# A helical minibinder on a fimbrial-type adhesion domain

The surface this binder covers is a stretch of β-strands and adjoining loops on a fimbrial-type adhesion domain-containing protein from Winslowiella iniecta. It mixes nonpolar patches with charged side chains and exposed backbone. The binder, 69 residues long, meets it with two helices and the loop between them.

Target sequence: MKKVFTTLGALAALVMAQQAFAADGTVNFTGSIVNAPCNVIIGDLNQTVQLGQVRTAKFTAVGSKSDPQPFSIKLENCDISGTDPLTKVTIQFDGDPVPGPGTGNSTLFGVGLATSAAKNVGVEIADYRTNTRINNGVPSAVFDLAPGQTTLRFISSYVSTAAAVIPGTGNATAQFSLVYQ

Starting binder: DEAYAKIVVKFIKEDLEELEAMKKDPNAKEENINSRIKDILAILELLKGMGDEEKVKELMKEFLEIMAQ

Modelled complex:
Amino acid sequence: MKKVFTTLGALAALVMAQQAFAADGTVNFTGSIVNAPCNVIIGDLNQTVQLGQVRTAKFTAVGSKSDPQPFSIKLENCDISGTDPLTKVTIQFDGDPVPGPGTGNSTLFGVGLATSAAKNVGVEIADYRTNTRINNGVPSAVFDLAPGQTTLRFISSYVSTAAAVIPGTGNATAQFSLVYQ
Amino acid sequence: DEAYAKIVVKFIKEDLEELEAMKKDPNAKEENINSRIKDILAILELLKGMGDEEKVKELMKEFLEIMAQ
Repeated sequence: MKKVFTTLGALAALVMAQQAFAADGTVNFTGSIVNAPCNVIIGDLNQTVQLGQVRTAKFTAVGSKSDPQPFSIKLENCDISGTDPLTKVTIQFDGDPVPGPGTGNSTLFGVGLATSAAKNVGVEIADYRTNTRINNGVPSAVFDLAPGQTTLRFISSYVSTAAAVIPGTGNATAQFSLVYQ
Repeated sequence: DEAYAKIVVKFIKEDLEELEAMKKDPNAKEENINSRIKDILAILELLKGMGDEEKVKELMKEFLEIMAQ
């Protein structure tokens, strides 16, 4: 009688412990809190730049470029009032380099190592003011902040790194970092 | 080339609008305004070297109008 009663009590406790909460879905919230004079507009935190479909015939020599495409990073709520404000900004883009020993490969953004990826080509980011490359992993020239809104403007292209560009996907990713001064 | 020049024309018009807003804002720093002026003039010179002199004249007129305010 005691063993049977103890077994039934343990079963009832196990059944009651099986109450579970089910959710219908998940919402993920992402973002950051920064100590900076400006913030990047939400639309520019994760943007995609369409470089288009580029024929291999466009690349006639090492260093050939596809047609350039514009993009910008807009800063808002810029507050440069007050005592000793931060009034300047540099940007650094970081990503995987173009692989191999070719000159300038490390200054470009690689399009990946998958079998389906294009070869002997990378992505350039240039400062529109000078049409000069902003090297992968290296800070840009200085931009001067404006009160309220400041826009950083760039140009991007595919650039061949060897005589023959091998066709494939051309998707590069860069993370950017802002340094105010 | 012509693709680059089209982008520069688009961007310099945006820079001119931003310069105009800076000149009207008491919190804008004179050093920053002067630096933007130098950048705009350098870009106009670069665009002139690409051979679209009529567009450069038009943009220079817009720039001078902003500077006269």

Binder helix 1 runs past target P68, P70, I155, Y128, R153 and T151. The connecting loop lies near target P147 and I80, and helix 2 passes target K88, D144 and R129. Each round alters the working design, the best so far, and is compared with it. All structures and effects described here are computed predictions, plausible but untested by experiment.

## Round 1: Y4W and F11V

With Y4W and F11V in helix 1, predicted affinity falls sharply. Binder W4 keeps the tyrosine's hydrogen bond to the target Y128 backbone and adds contact with T130. V11 still meets target P70, Y128 and R153, but offers less surface than phenylalanine. The binder repositions, and its E14 and D15 lose their links to target R153 and Y128, respectively. Either change could be responsible, and neither is kept.

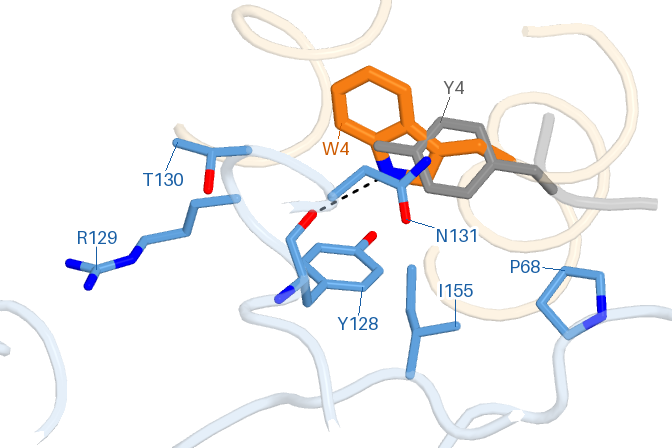
Y4W near target Y128, T130, N131 and I155, with the old side chain gray, the new one orange and target residues blue. Each close-up shows one of several predicted models, with close polar atoms joined by dashes; a bond that most other predictions lack is treated as absent in the text.

## Round 2: D15Q

D15Q, also in helix 1, is expected to hurt badly. The aspartate hydrogen-bonds to target Y128 and forms a salt bridge with R153. With glutamine, the model cannot place the binder reliably. A short, charged side chain probably serves both partners in a way that a longer, neutral one cannot. D15 stays.

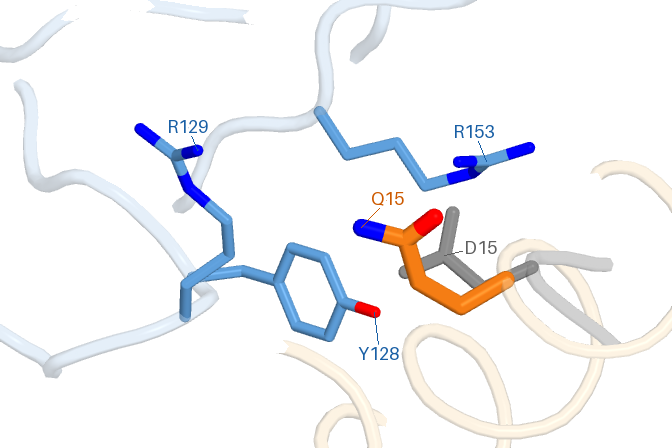
D15Q laid onto the earlier design's pose, with target Y128, R129 and R153.

## Round 3: D1N and D39N

Together, D1N and D39N leave predicted affinity about the same. At the binder's N-terminus, N1 removes a negative charge near target D67. In helix 2, N39 gives up a salt bridge to target R129, now only grazing it, but also removes a like charge near D144. These effects may cancel. Binder Y4 also loses its hydrogen bond to the target Y128 backbone. The working design is unchanged.

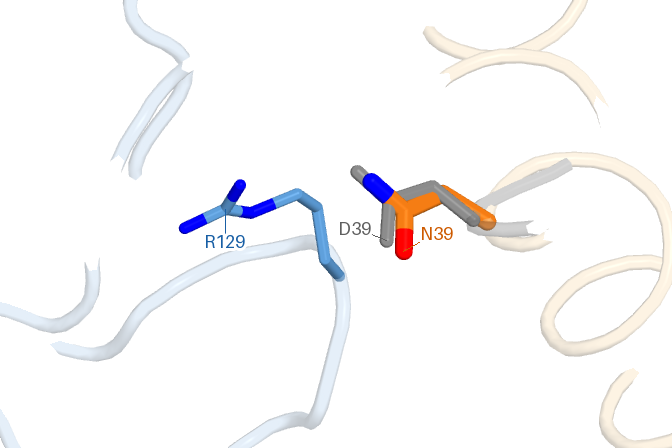
D39N beside target R129.

## Round 4: D39G

D39G is expected to reduce affinity. Glycine makes no lasting contact where aspartate met target R129, and the binder settles differently, losing hydrogen bonds to target Y128 and the T151 backbone. Since asparagine was tolerated alongside D1N, lost charge seems an incomplete explanation. Glycine's flexibility may unsettle helix 2, and the change is dropped.

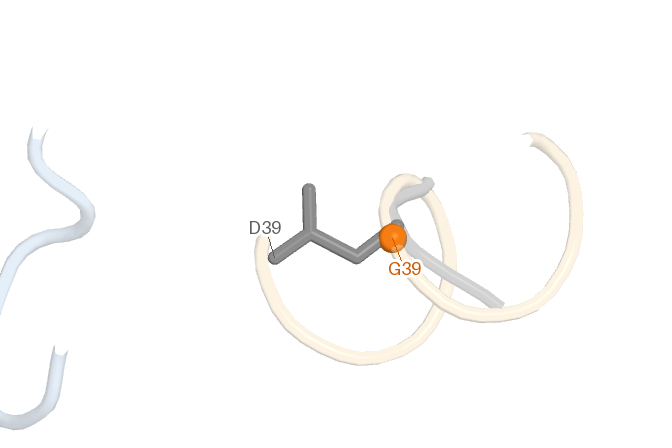
D39G with the old binder laid onto the new pose, and no target residue close enough to be drawn.

## Round 5: Y4L and V8A

Predicted affinity drops steeply with Y4L and V8A in helix 1. Binder L4 retains contact with target N131 but loses I155. A8 makes a backbone hydrogen bond with target Y128, which valine only brushed. As in round 1, the binder moves and loses the links from E14 to target R153 and D15 to target Y128. Less bulk may loosen this end of the helix, though the changes cannot be judged separately. Both are discarded.

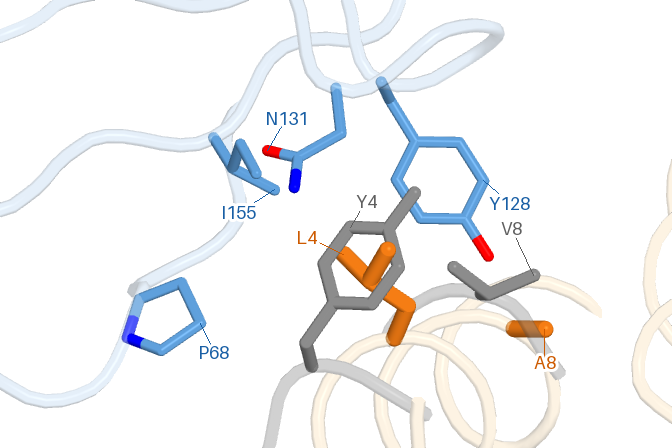
Y4L and V8A with target P68, Y128, N131 and I155.

## Round 6: E18L and E31D

The pairing of E18L in helix 1 and E31D in helix 2 is expected to reduce affinity greatly. Binder E18 hydrogen-bonds to target T151, including its backbone, whereas leucine merely rests against A146. D31, one carbon shorter than glutamate, loses the salt bridge to target K88. Either loss of polar contact could matter, and both glutamates remain.

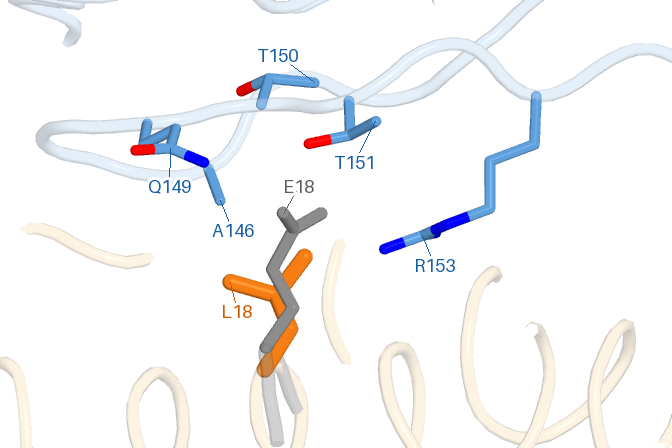
E18L near target A146, T150, T151 and R153.

## Round 7: N32L

N32L, early in helix 2, is expected to hurt. The asparagine amide hydrogen-bonds to the target backbone at T87 and L145. Leucine is similar in size and lies against target T87 and D144, but cannot supply those bonds, which likely explains the decline. The binder loop also rearranges, with K29 letting go of target I80. N32 is retained.

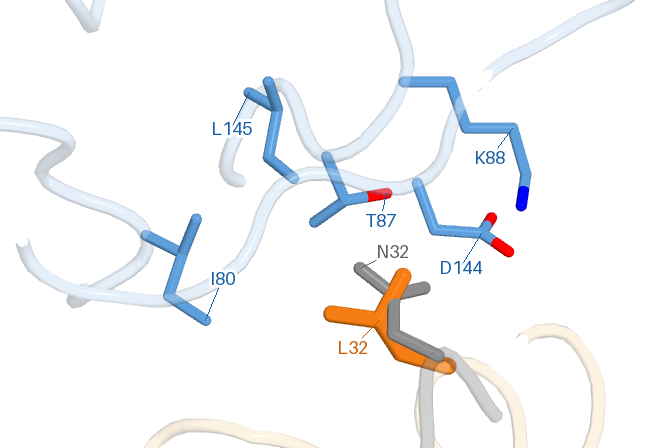
N32L among target I80, T87, K88, D144 and L145.

## Round 8: F11N and E14D

When F11N and E14D are made in helix 1, predicted affinity falls a long way. Binder F11 had covered target P70, Y128 and R153, while E14 formed a salt bridge with R153. The variant has no dependable modelled placement. A small amide is probably a poor substitute for the ring, and aspartate may lack the reach of glutamate, but their shares are unknown. Neither is adopted.

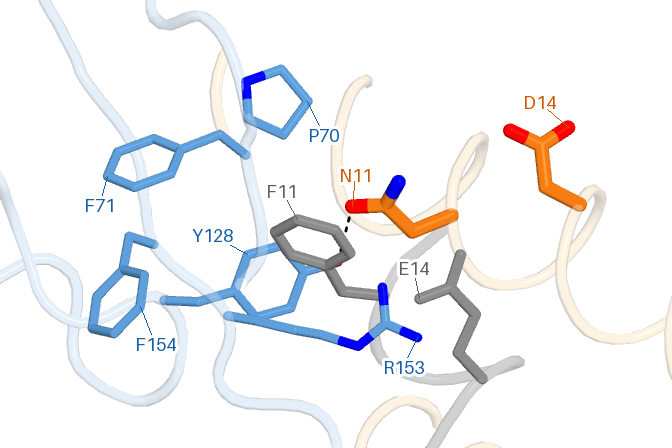
F11N and E14D with target P70, F71, Y128, R153 and F154.

## Round 9: A3V

A3V, at the start of helix 1, is expected to make little difference. Valine touches target D67 and P68 just as alanine does, so this edge of the interface seems to accept extra bulk without rewarding it. Binder Y4 again loses its bond to the target Y128 backbone, suggesting that the bond is dispensable. The working design keeps A3.

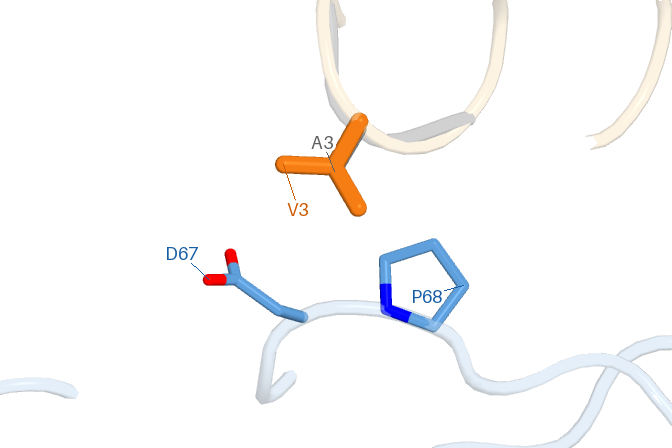
A3V beside target D67 and P68.

## Round 10: I43F

I43F in helix 2 is expected to weaken binding severely. Isoleucine sits against target Y128 and R129, and with phenylalanine the model finds no convincing arrangement for the complex. The large, rigid ring may not fit the space beside this target loop. The change is rejected.

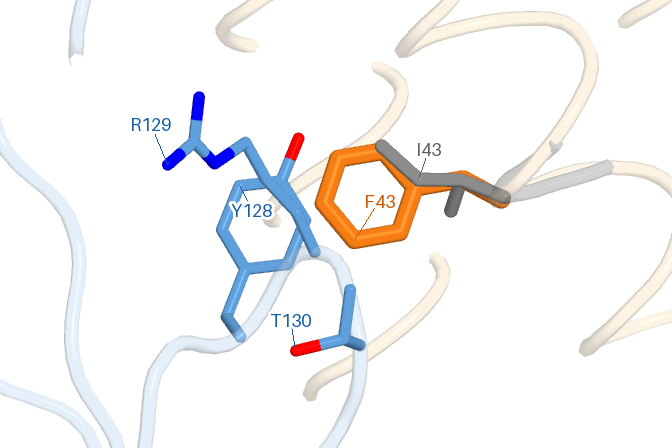
I43F laid onto the earlier design's pose, with target Y128, R129 and T130.

## Round 11: R36H

Predicted affinity falls markedly with R36H in helix 2. Arginine hydrogen-bonds to the backbone of target D144, while histidine hardly reaches that residue. Binder N27 and K29 also lose their contacts with target P147 and I80, respectively. A long, positive side chain probably suits this acidic spot better than a short, mostly neutral ring. R36 stays.

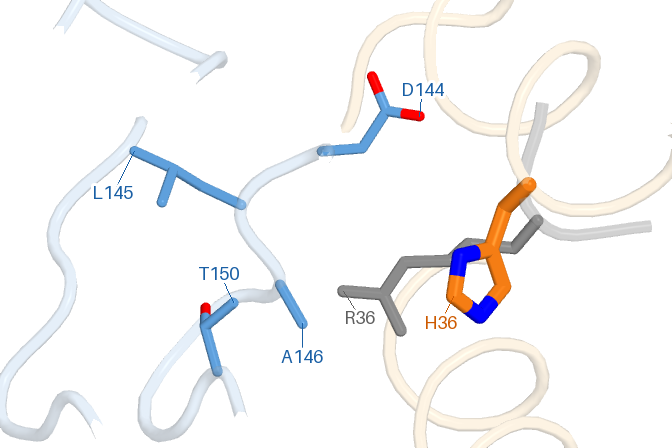
R36H near target D144, L145, A146 and T150.

## Round 12: F11Y and E18L

Combining F11Y with E18L in helix 1 is expected to hurt considerably. Binder Y11 keeps the ring's contacts with target P70, Y128 and R153, while L18 again trades the T151 hydrogen bonds for contact with A146. E18L is common to this round and round 6, making it the likelier cause, although the added hydroxyl at position 11 is not cleared. Neither change goes forward.

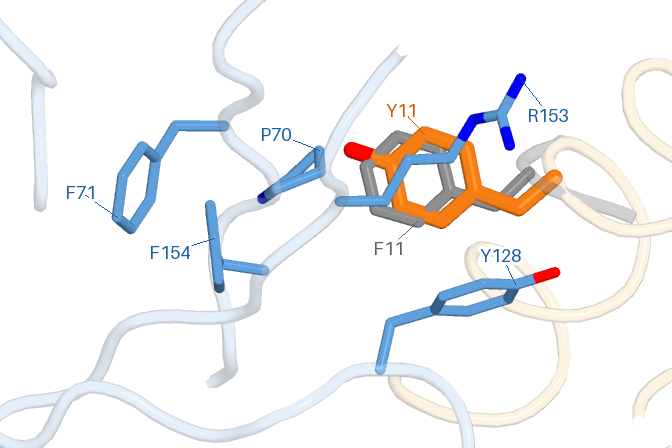
F11Y with target P70, F71, Y128, R153 and F154.

## Round 13: I43L

I43L is expected to reduce affinity. Leucine keeps contact with target Y128 but loses R129. The binder slides, and its E14, D15 and E18 lose links to target R153, Y128 and the T151 backbone, respectively. Because leucine and isoleucine are equal in size, shape seems to matter here, perhaps bulk close to the helix backbone. The change is set aside.

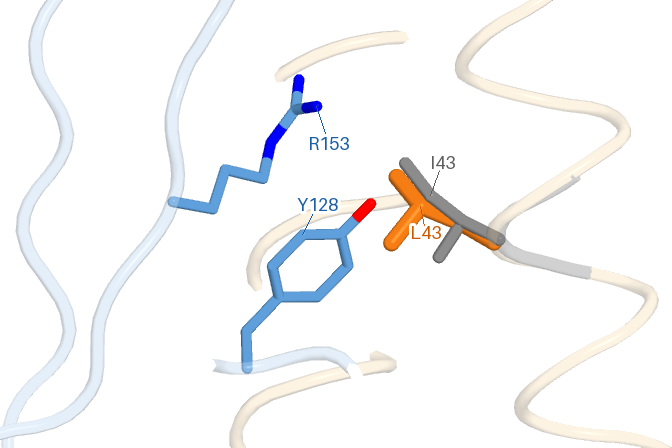
I43L with the old binder laid onto the new pose, showing target Y128 and R153.

## Round 14: A42N

With A42N in helix 2, predicted affinity rises. Alanine had no persistent contact with the target, whereas asparagine hydrogen-bonds to the backbone of target R129. Binder L46, a turn farther along, now meets target T130. The amide appears to extend the interface by engaging exposed loop backbone. A42N joins the working design.

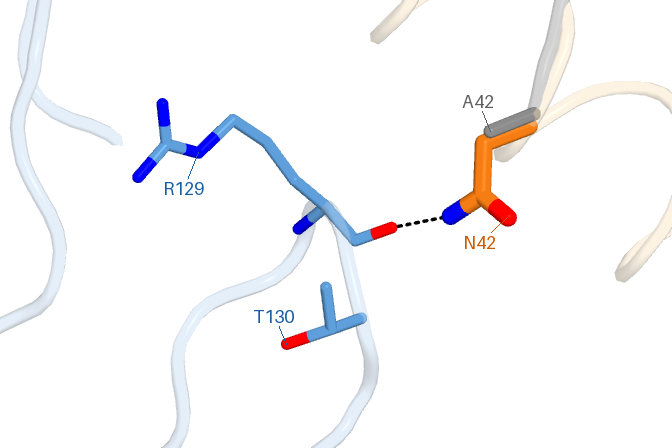
A42N beside target R129 and T130.

## Round 15: V8Y and I43P

Added to the N42 design, V8Y in helix 1 and I43P in helix 2 are expected to enhance affinity. Where valine had no stable contact, Y8 hydrogen-bonds to the target Y128 backbone and lies against Y128 and I155. P43 preserves isoleucine's contacts with target Y128 and R129. Proline often strains a helix, but its compact ring may fit where phenylalanine and leucine did not.

Elsewhere, binder Y4 leaves target N131. Binder R36 loses its bond to the target D144 backbone and comes near the like-charged R153, though it has a salt bridge with D144. The new tyrosine contacts offer a plausible explanation for the gain, but neither change is tested alone. Both are kept.

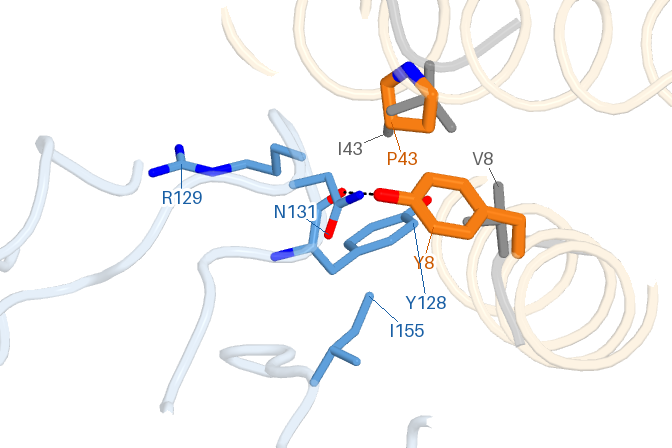
V8Y and I43P with target Y128, R129, N131 and I155.

## The resulting design

The best design overall carries V8Y, A42N and I43P. Its predicted affinity is far above that of the starting binder, and its interface is modelled with confidence.

Final binder: DEAYAKIYVKFIKEDLEELEAMKKDPNAKEENINSRIKDILNPLELLKGMGDEEKVKELMKEFLEIMAQ

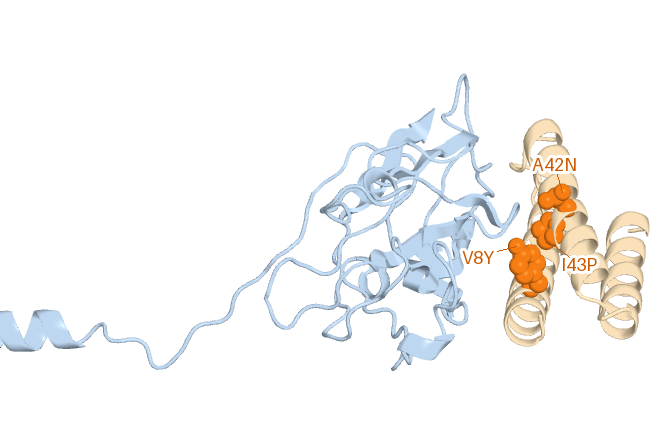
The whole final complex, with the target pale blue, the binder pale orange and side chains that differ from the start as orange spheres.

## What this target wants from a binder

The predictions favor a binder that surrounds target Y128 and covers the neighboring P68, P70 and I155. In the best design, binder Y4, I7, Y8 and F11 supply that nonpolar and aromatic surface, although the evidence for positions 4, 8 and 11 comes from paired changes. Next to them, the favored side chains are acidic: D15 above all, linking target Y128 and R153, with E14 toward R153 and E18 toward T151.

Along helix 2, the predictions favor side chains that engage the target's loops. Binder N32 and N42 offer amides to exposed backbone, and the long, basic R36 reaches target D144. Binder E31 pairs with target K88, though its value is not isolated. Position 43 suits isoleucine, or proline in company with Y8. Positions 1, 3 and 39 appear more forgiving of conservative changes.

The changes to avoid, by these predictions, are glutamine at binder position 15, leucine in place of the hydrogen-bonding residues at 32 and probably 18, histidine at 36, glycine at 39, and leucine or phenylalanine at 43. Shrinking the aromatic residues of helix 1 also looks risky.